Changes to a nanobody against UPF0250 protein ENI98_02505

The target, UPF0250 protein ENI98_02505 from a Gammaproteobacteria bacterium: MSTENTLFEFPCEFPLKVMGRHAGEFENHVRQIVARHVDEAEILESKSRPSNNGNFLSVTVIIQAQSKQQLDRIYLDLNASNAVLMTL

The starting nanobody, numbered sequentially along the chain: QVQLVESGGGSVQAGGSLRLSCAASGSTFSFLDIGWYRQAPGKQRELVAAINFNGKTDYADFVKGRFTISRDNAKNTVYLQMNSLKPEDTAVYYCKAHYAGPDYYYEGHEYWGQGTQVTVSS

A model of the two together, with the target as the first chain:
Amino acid sequence: MSTENTLFEFPCEFPLKVMGRHAGEFENHVRQIVARHVDEAEILESKSRPSNNGNFLSVTVIIQAQSKQQLDRIYLDLNASNAVLMTL
Amino acid sequence: QVQLVESGGGSVQAGGSLRLSCAASGSTFSFLDIGWYRQAPGKQRELVAAINFNGKTDYADFVKGRFTISRDNAKNTVYLQMNSLKPEDTAVYYCKAHYAGPDYYYEGHEYWGQGTQVTVSS
């Protein structure tokens, strides 16, 4: 019986979503951060969508998340990045 | 839960200024990423300016140095200073918050204000 106080059952598919300035390297930058914490086989999908005026880019990286601790580490690094304006 | 209350909208002549305020209730303000969006009639909402919980800011190109976003953590408030206003800035302005603190991925974490009208006359 699990004693973790979480809403997720791991492993699970988890959409990591962030926004930043629409620059050519932003999607790759986000993927590099995620890859520090997620094996390549567990990065299931990566896609991006520009804002209506094109100034900002929303990046979604779908992973097979293994634990709360893994997600916490990823979000810590995303929030520390100068290129990431918001997590979504 | 976070509630957002916008204020400061109104009517001004082209070239004028307004300051919008977004007051957040709740104990989590210091972890909020906050953006100002606008929506003109018949248009989609678009991000105008954002400030994250670390104080990093960015702006849409169409406001090129005319708008300044800032936050006052003591007052749980984010401001949008709007200078050199143009008729094309006419829109409803909304603040939107995302909680970016610990365990944010467990719950609904996006919050919108009700909007404040800005009208700029030529």
């Amino acid at each position: 019986m699990s004693t973790e106080n979480t809403l997720f059952e791991f492993p699970c598919e988890f959409p990591l979503k962030v926004m930043g300035r629409h620059a050519g390297e932003f999607e790759n930058h986000v993927r590099q951060i995620v890859a520090r914490h997620v094996d390549e086989a567990e990065i299931l999908e990566s896609k991006s969508r520009p804002s209506n005026n094109g100034n900002f880019l929303s990046v979604t990286v779908i992973i097979q998340a293994q634990s709360k601790q893994q997600l916490d580490r990823i979000y810590l690094d995303l929030n520390a990045s100068n290129a990431v304006l918001m997590t979504l | 839960q976070v509630q957002l209350v916008e204020s400061g909208g109104g009517s001004v002549q082209a070239g004028g200024s307004l300051r919008l305020s977004c007051a957040a209730s709740g104990s989590t303000f210091s972890f909020l990423d906050i953006g100002w969006y606008r929506q003109a009639p018949g248009k989609q909402r678009e991000l105008v300016a954002a400030i994250n919980f670390n104080g990093k800011t960015d702006y849409a190109d169409f406001v090129k140095g005319r708008f300044t976003i800032s936050r006052d953590n003591a007052k749980n408030t984010v401001y949008l200073q709007m200078n050199s206003l143009k008729p094309e800035d006419t829109a409803v302005y909304y603040c939107k918050a995302h909680y970016a603190g610990p365990d944010y991925y467990y719950e609904g974490h996006e919050y919108w204000g009700q909007g404040t009208q800005v009208t700029v006359s030529s």

All structures and effects described here were predicted by computation and assessed at the binding interface, not measured.

The first variant was His109→Asn, in CDR3, where the histidine had no steady contact with the target. The change was predicted to strengthen binding and was kept. Asn109 only grazed target Leu88, while binder Tyr105 gained packing against target Asn5. The smaller side chain may have let the loop settle differently.

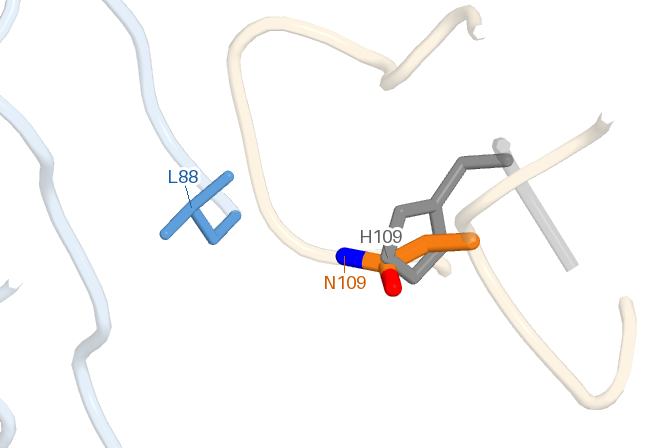
His109→Asn beside target Leu88, with the old side chain gray, the new one orange and target residues blue. Only one of the repeated predictions is pictured each time, with dashes for its possible hydrogen bonds; the description keeps to bonds found in a majority of the models.

Phe53→Tyr + Tyr105→Ser altered a CDR2 ring resting on target Asn79 and a CDR3 ring resting on target Asn5 and Thr6. This variant was expected to be a much weaker binder. Tyr53 still met Asn79, but Ser105 hardly reached Asn5, and binder Tyr104 lost target Thr6. Reduced CDR3 packing was the likelier cause, though neither change was tested alone.

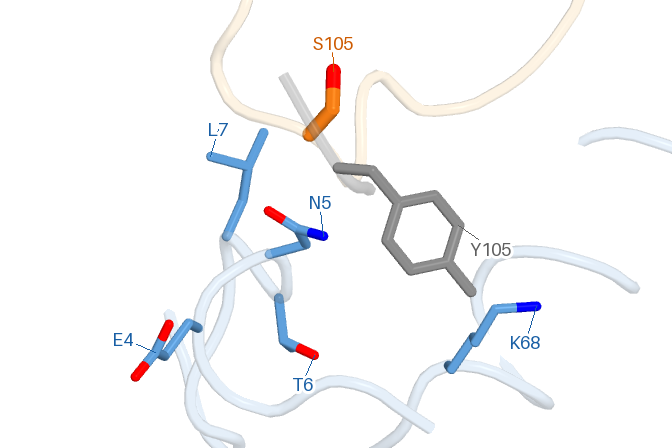
Tyr105→Ser with target Asn5, Thr6 and Leu7.

In Ala50→Tyr + Glu107→Asp, the CDR2 alanine had sat against target Leu85 and Met86, and the CDR3 glutamate had brushed target Leu7. Predicted binding weakened sharply, and no reliable complex emerged. A tyrosine may have been too large where a methyl group already reached the target strand.

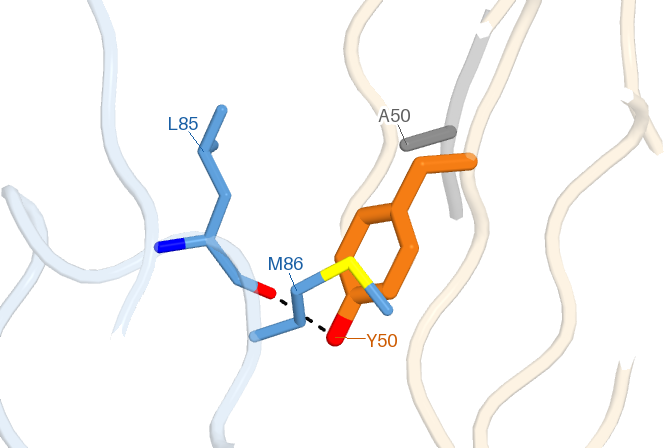
Ala50→Tyr with target Leu85 and Met86.

Next came Asp58→Glu + Ala100→Gly. In CDR2, Asp58 had formed a salt bridge with target Arg21 and lain against Phe56 and Leu85; in CDR3, the Ala100 backbone had hydrogen-bonded to target Asn79. The pair was predicted to be strongly deleterious, leaving the binder's placement uncertain. Glutamate keeps the charge but may have overreached, and glycine may have loosened the loop.

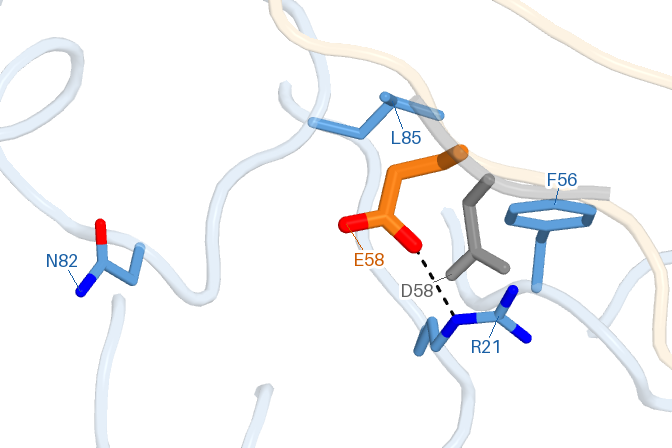
Asp58→Glu with target Arg21, Phe56 and Leu85.

Asp33→Ile + Tyr105→Trp replaced a CDR1 aspartate that touched target Met86 and hydrogen-bonded to the Thr87 backbone, along with the tyrosine on target Asn5 and Thr6. The result was a far poorer predicted binder, without a dependable orientation. Isoleucine's side chain cannot hydrogen-bond, and tryptophan needs more room, so either could have been responsible.

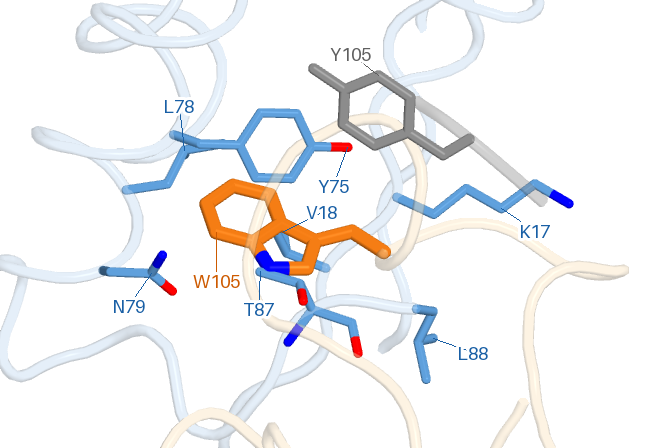
Tyr105→Trp laid onto the earlier design's pose, with target Tyr75, Asn79 and Leu88.

Asp33→Asn + His98→Asn involved the same CDR1 aspartate and a CDR3 histidine lying against target Thr87 and Leu88. The variant was predicted to bind more tightly and became the best design so far. Asn33 preserved the aspartate's contacts, while Asn98 hydrogen-bonded to the Thr87 backbone and still touched Leu88. Binder Leu47, Asn52 and Lys56 gained contacts, although Tyr99 and Tyr104 lost some. Small neutral amides, which both donate and accept hydrogen bonds, plausibly suited this exposed target backbone.

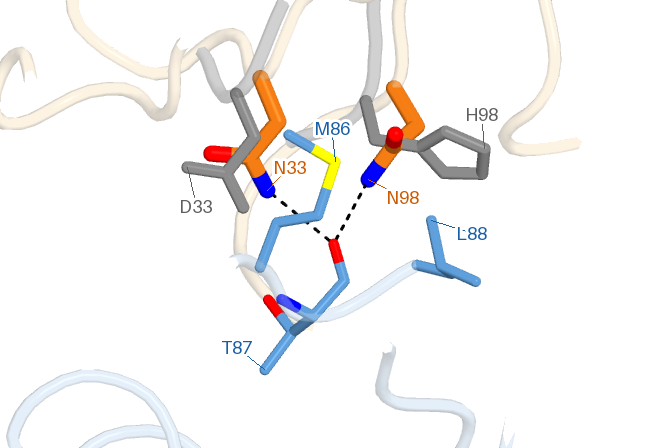
His98→Asn and Asp33→Asn with target Met86, Thr87 and Leu88.

Asp58→Asn + Pro102→Gly changed the partner of target Arg21 and a CDR3 proline nestled against target Phe14, Leu71 and Tyr75. Binding was predicted to weaken greatly, and the model found no convincing arrangement. The variant gave up both a charge pair and a rigid hydrophobic ring, and their costs could not be separated.

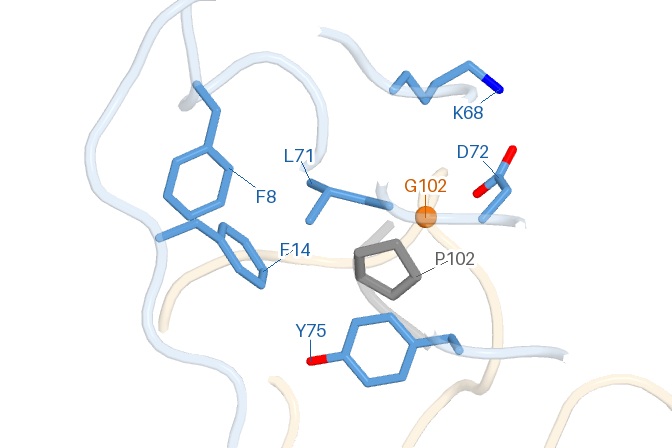
Pro102→Gly with target Phe14, Leu71 and Tyr75.

The next variant combined Asn33→Asp + Phe53→Tyr + Asp58→Leu + Lys96→Ala. The old residues had met, respectively, target Met86 and Thr87, Asn79, the Arg21 site and, faintly from CDR3, Leu88. It was expected to be a much weaker binder and could not be placed reliably. Asp33 and Tyr53 had each made contacts in earlier models, so leucine's inability to pair with Arg21 was a reasonable suspect.

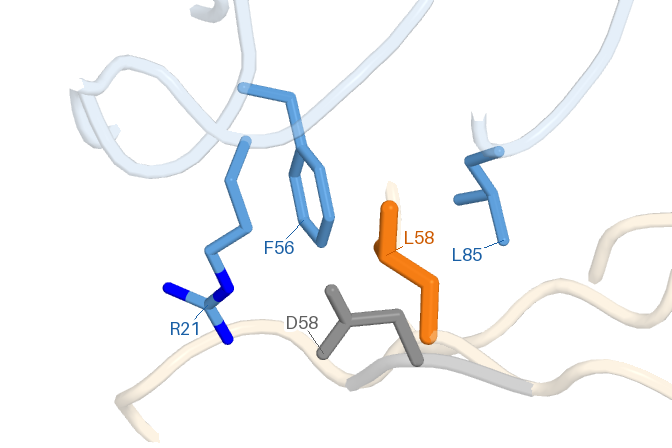
Asp58→Leu laid onto the earlier design's pose, with target Arg21, Phe56 and Leu85.

Ile34→Leu exchanged a CDR1 residue that only skimmed target Met86. The change was predicted to be neutral and was not carried forward. Leucine touched Met86 just as lightly, and contact with target Asn52 passed from binder Gln44 and Arg45 to Leu47. A similar hydrophobic residue at so marginal a position probably mattered little.

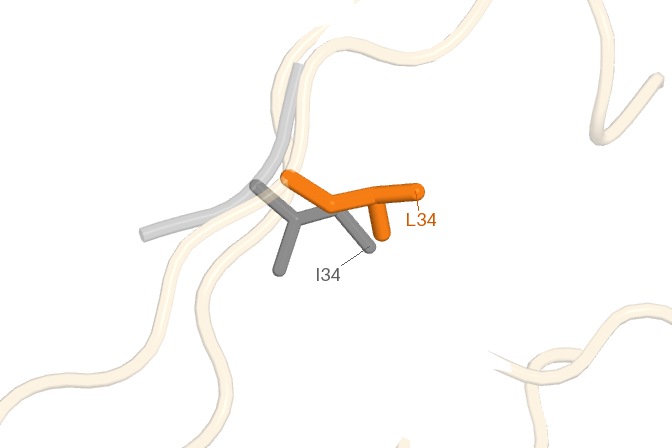
Ile34→Leu, with no target residue near enough to be drawn.

With Pro102→Ala + Asp103→Ser, the proline on target Phe14, Leu71 and Tyr75 was changed together with its CDR3 neighbor, which had formed a salt bridge with target Lys68 while lying near the like-charged Asp72. This variant was predicted to bind far more weakly. The binder shifted, Ala102 retained only Leu71, and Ser103 held no steady contact. The smaller side chains apparently left the loop poorly anchored on the target helix.

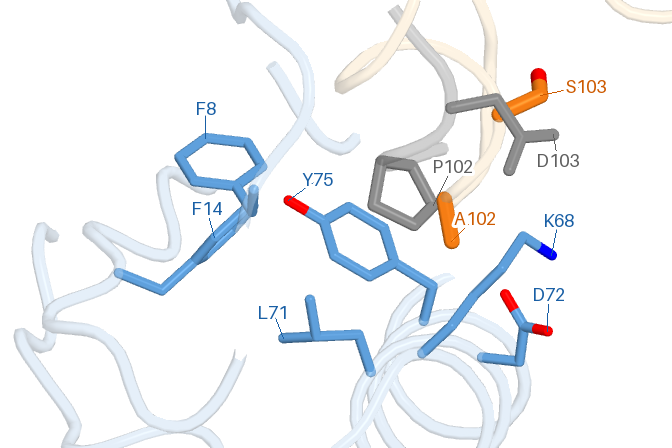
Pro102→Ala and Asp103→Ser with target Phe14, Lys68, Leu71 and Tyr75.

Asn52→Phe + Tyr99→Glu + Tyr105→Gly + Glu107→Gly followed. Binder Asn52, in CDR2, had hydrogen-bonded to the target Leu85 backbone and touched Met86. In CDR3, Tyr99 had grazed target Thr87, Tyr105 had by now settled on target Phe8, Phe14 and Pro15, and Glu107 had no stable partner. The set was predicted to be highly deleterious, with no trustworthy complex. Losing the hydrogen bond, losing the aromatic packing or adding flexible glycines could each have contributed.

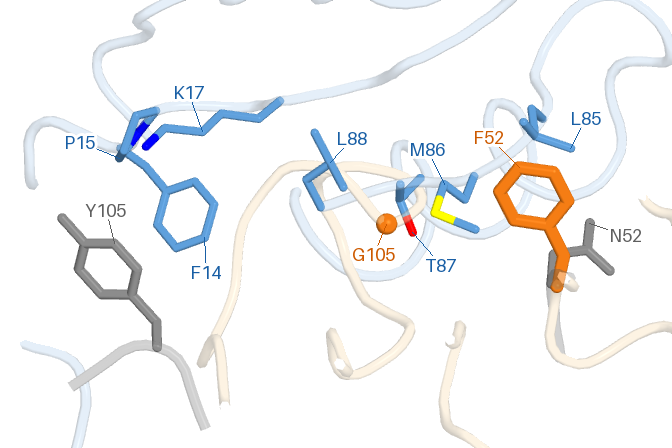
Asn52→Phe and Tyr105→Gly laid onto the earlier design's pose, with target Phe14, Pro15, Leu85 and Met86.

Asn33→Ser + Pro102→Met + Asp103→Glu + Tyr106→Phe changed the residues facing target Met86 and Thr87, the Phe14 patch and Lys68, plus a CDR3 tyrosine on target Thr6, Leu7 and Phe8. A much poorer predicted binder resulted, and its position was unresolved. Methionine kept hydrophobicity and glutamate kept charge, so shape may have mattered, but no single cause could be identified.

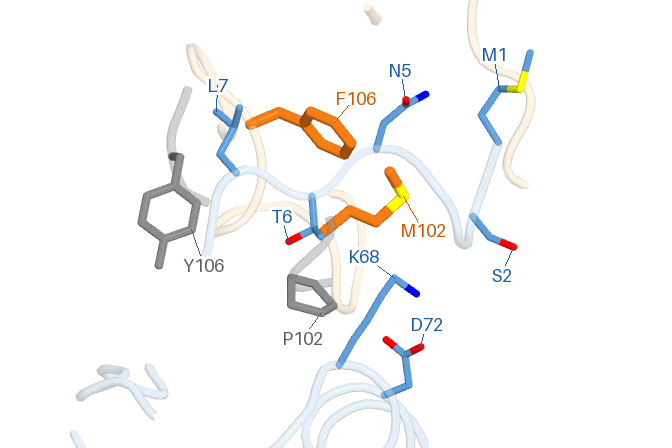
Pro102→Met and Tyr106→Phe with target Thr6, Leu7, Lys68 and Asp72.

Ile51→Leu + Asn52→Phe + Phe53→Thr + Asp58→Glu lay entirely in CDR2. Ile51 had lightly touched target Met86, and the others had engaged the target's Leu85 backbone, Asn79 and Arg21. The changes were predicted to weaken binding severely, and no credible binding mode remained. Phe52 and Glu58 had both appeared in earlier variants with this outcome, suggesting a preference for short polar side chains there.

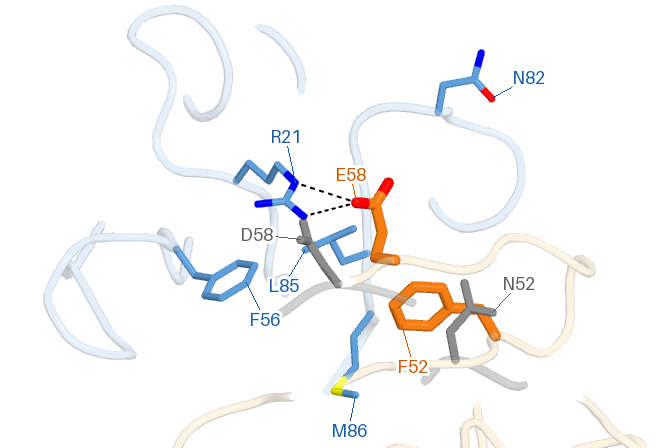
Asp58→Glu and Asn52→Phe with target Arg21, Phe56, Leu85 and Met86.

Asn33→Tyr + Tyr105→Phe revisited the asparagine on target Met86 and Thr87 and the tyrosine on target Phe8, Phe14 and Pro15. The variant was expected to be a far weaker binder and lacked a well-defined placement. Crowding at position 33 seemed likely, although the missing hydroxyl at 105 could also have counted.

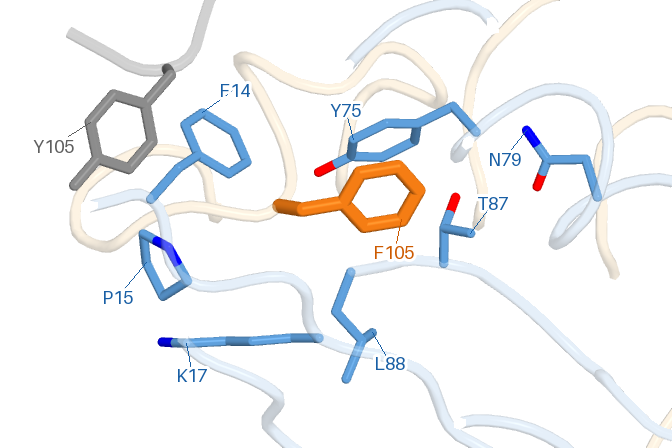
Tyr105→Phe laid onto the earlier design's pose, with target Phe14, Pro15 and Tyr75.

Ile34→Met + Asn54→Lys + Thr57→Ser + Tyr59→Lys paired a CDR1 change with three in CDR2. Ile34 and Thr57 had brushed target Met86 and Leu85, respectively, Asn54 had no lasting contact, and the Tyr59 backbone had hydrogen-bonded to target Arg21. The combination was predicted to be beneficial, and all four changes were carried forward. Lys54 hydrogen-bonded to the target Asn79 backbone, while the other three kept their predecessors' contacts. Binder Ala50 gained packing on target Met86 and Ala100 a backbone bond to Thr87, though Lys56 lost its bond to Val84. Lysine's reach at 54 may have helped, but it was not tested alone.

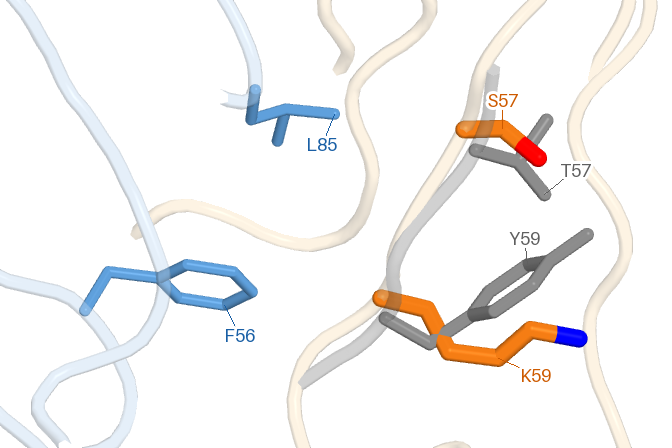
Tyr59→Lys and Thr57→Ser with target Phe56 and Leu85.

Asp103→Tyr replaced the aspartate lying between target Lys68 and Asp72. Predicted binding was essentially unchanged, and the aspartate was retained. Tyr103 lay against both target residues and hydrogen-bonded to Asp72. These contacts and relief from charge repulsion probably offset the lost salt bridge.

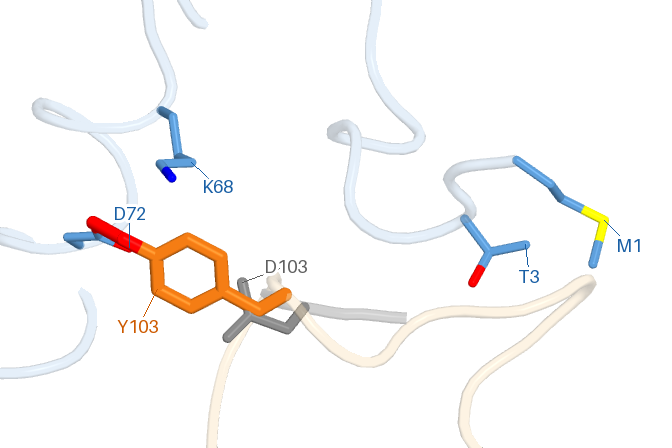
Asp103→Tyr with target Lys68 and Asp72.

Asn33→Asp + Ala100→Gly + Asp103→Ser + Gly108→Asp changed the residue on target Met86 and Thr87, the alanine whose backbone bonded to target Asn79 and Thr87, the partner of target Lys68, and a CDR3 glycine without steady contacts. The variant was predicted to bind much more weakly. The binder moved: Asp33 kept its contacts, but Gly100 lost Thr87, and neither Ser103 nor Asp108 held the target. Unlike tyrosine, serine offered nothing in place of the salt bridge, which may have been part of the cost.

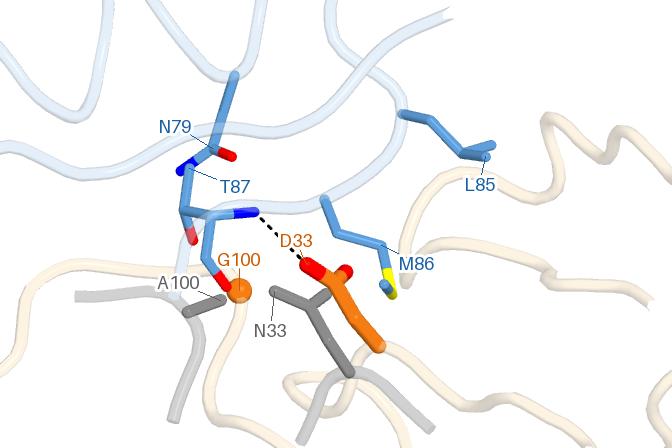
Asn33→Asp and Ala100→Gly with target Asn79, Met86 and Thr87.

The best design overall carried Asp33→Asn + Ile34→Met + Asn54→Lys + Thr57→Ser + Tyr59→Lys + His98→Asn + His109→Asn. It was expected to be a much stronger binder than the start, and its interface was predicted with confidence.

Its sequence: QVQLVESGGGSVQAGGSLRLSCAASGSTFSFLNMGWYRQAPGKQRELVAAINFKGKSDKADFVKGRFTISRDNAKNTVYLQMNSLKPEDTAVYYCKANYAGPDYYYEGNEYWGQGTQVTVSS

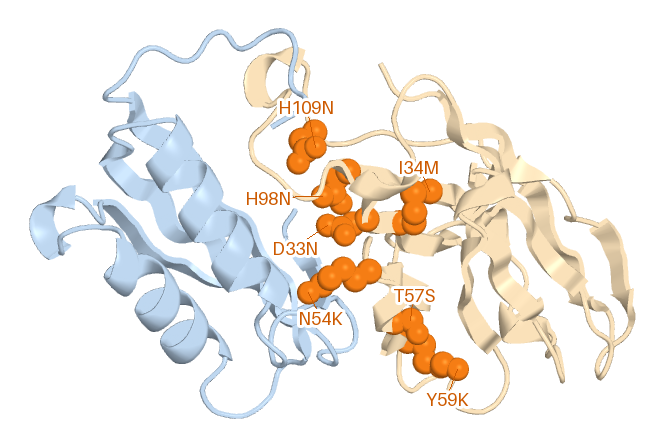
The final complex, with the target pale blue, the binder pale orange and side chains differing from the start as orange spheres.

For this target, the predictions favored small polar side chains that hydrogen-bond to the backbone from Leu85 to Leu88, supplied by binder Asn33, Asn52, Asn98 and Asn109, with a compact Ala50 against target Met86. They favored acidic partners for target Arg21, namely binder Asp58 and the unvaried framework Asp61, and binder Phe53, Lys54 and the Ala100 backbone around target Asn79. Binder Pro102, Tyr105 and Tyr106 together covered the hydrophobic surface of target Leu7, Phe8, Phe14, Pro15, Leu71 and Tyr75, while either aspartate or tyrosine at binder position 103 suited target Lys68. The predictions disfavored bulky residues at binder positions 33, 50 and 52, the tested replacements of Asp58, Pro102 and Tyr105, glycine at 100 and serine at 103. Those cautions all came from combined changes, so each remains an inference.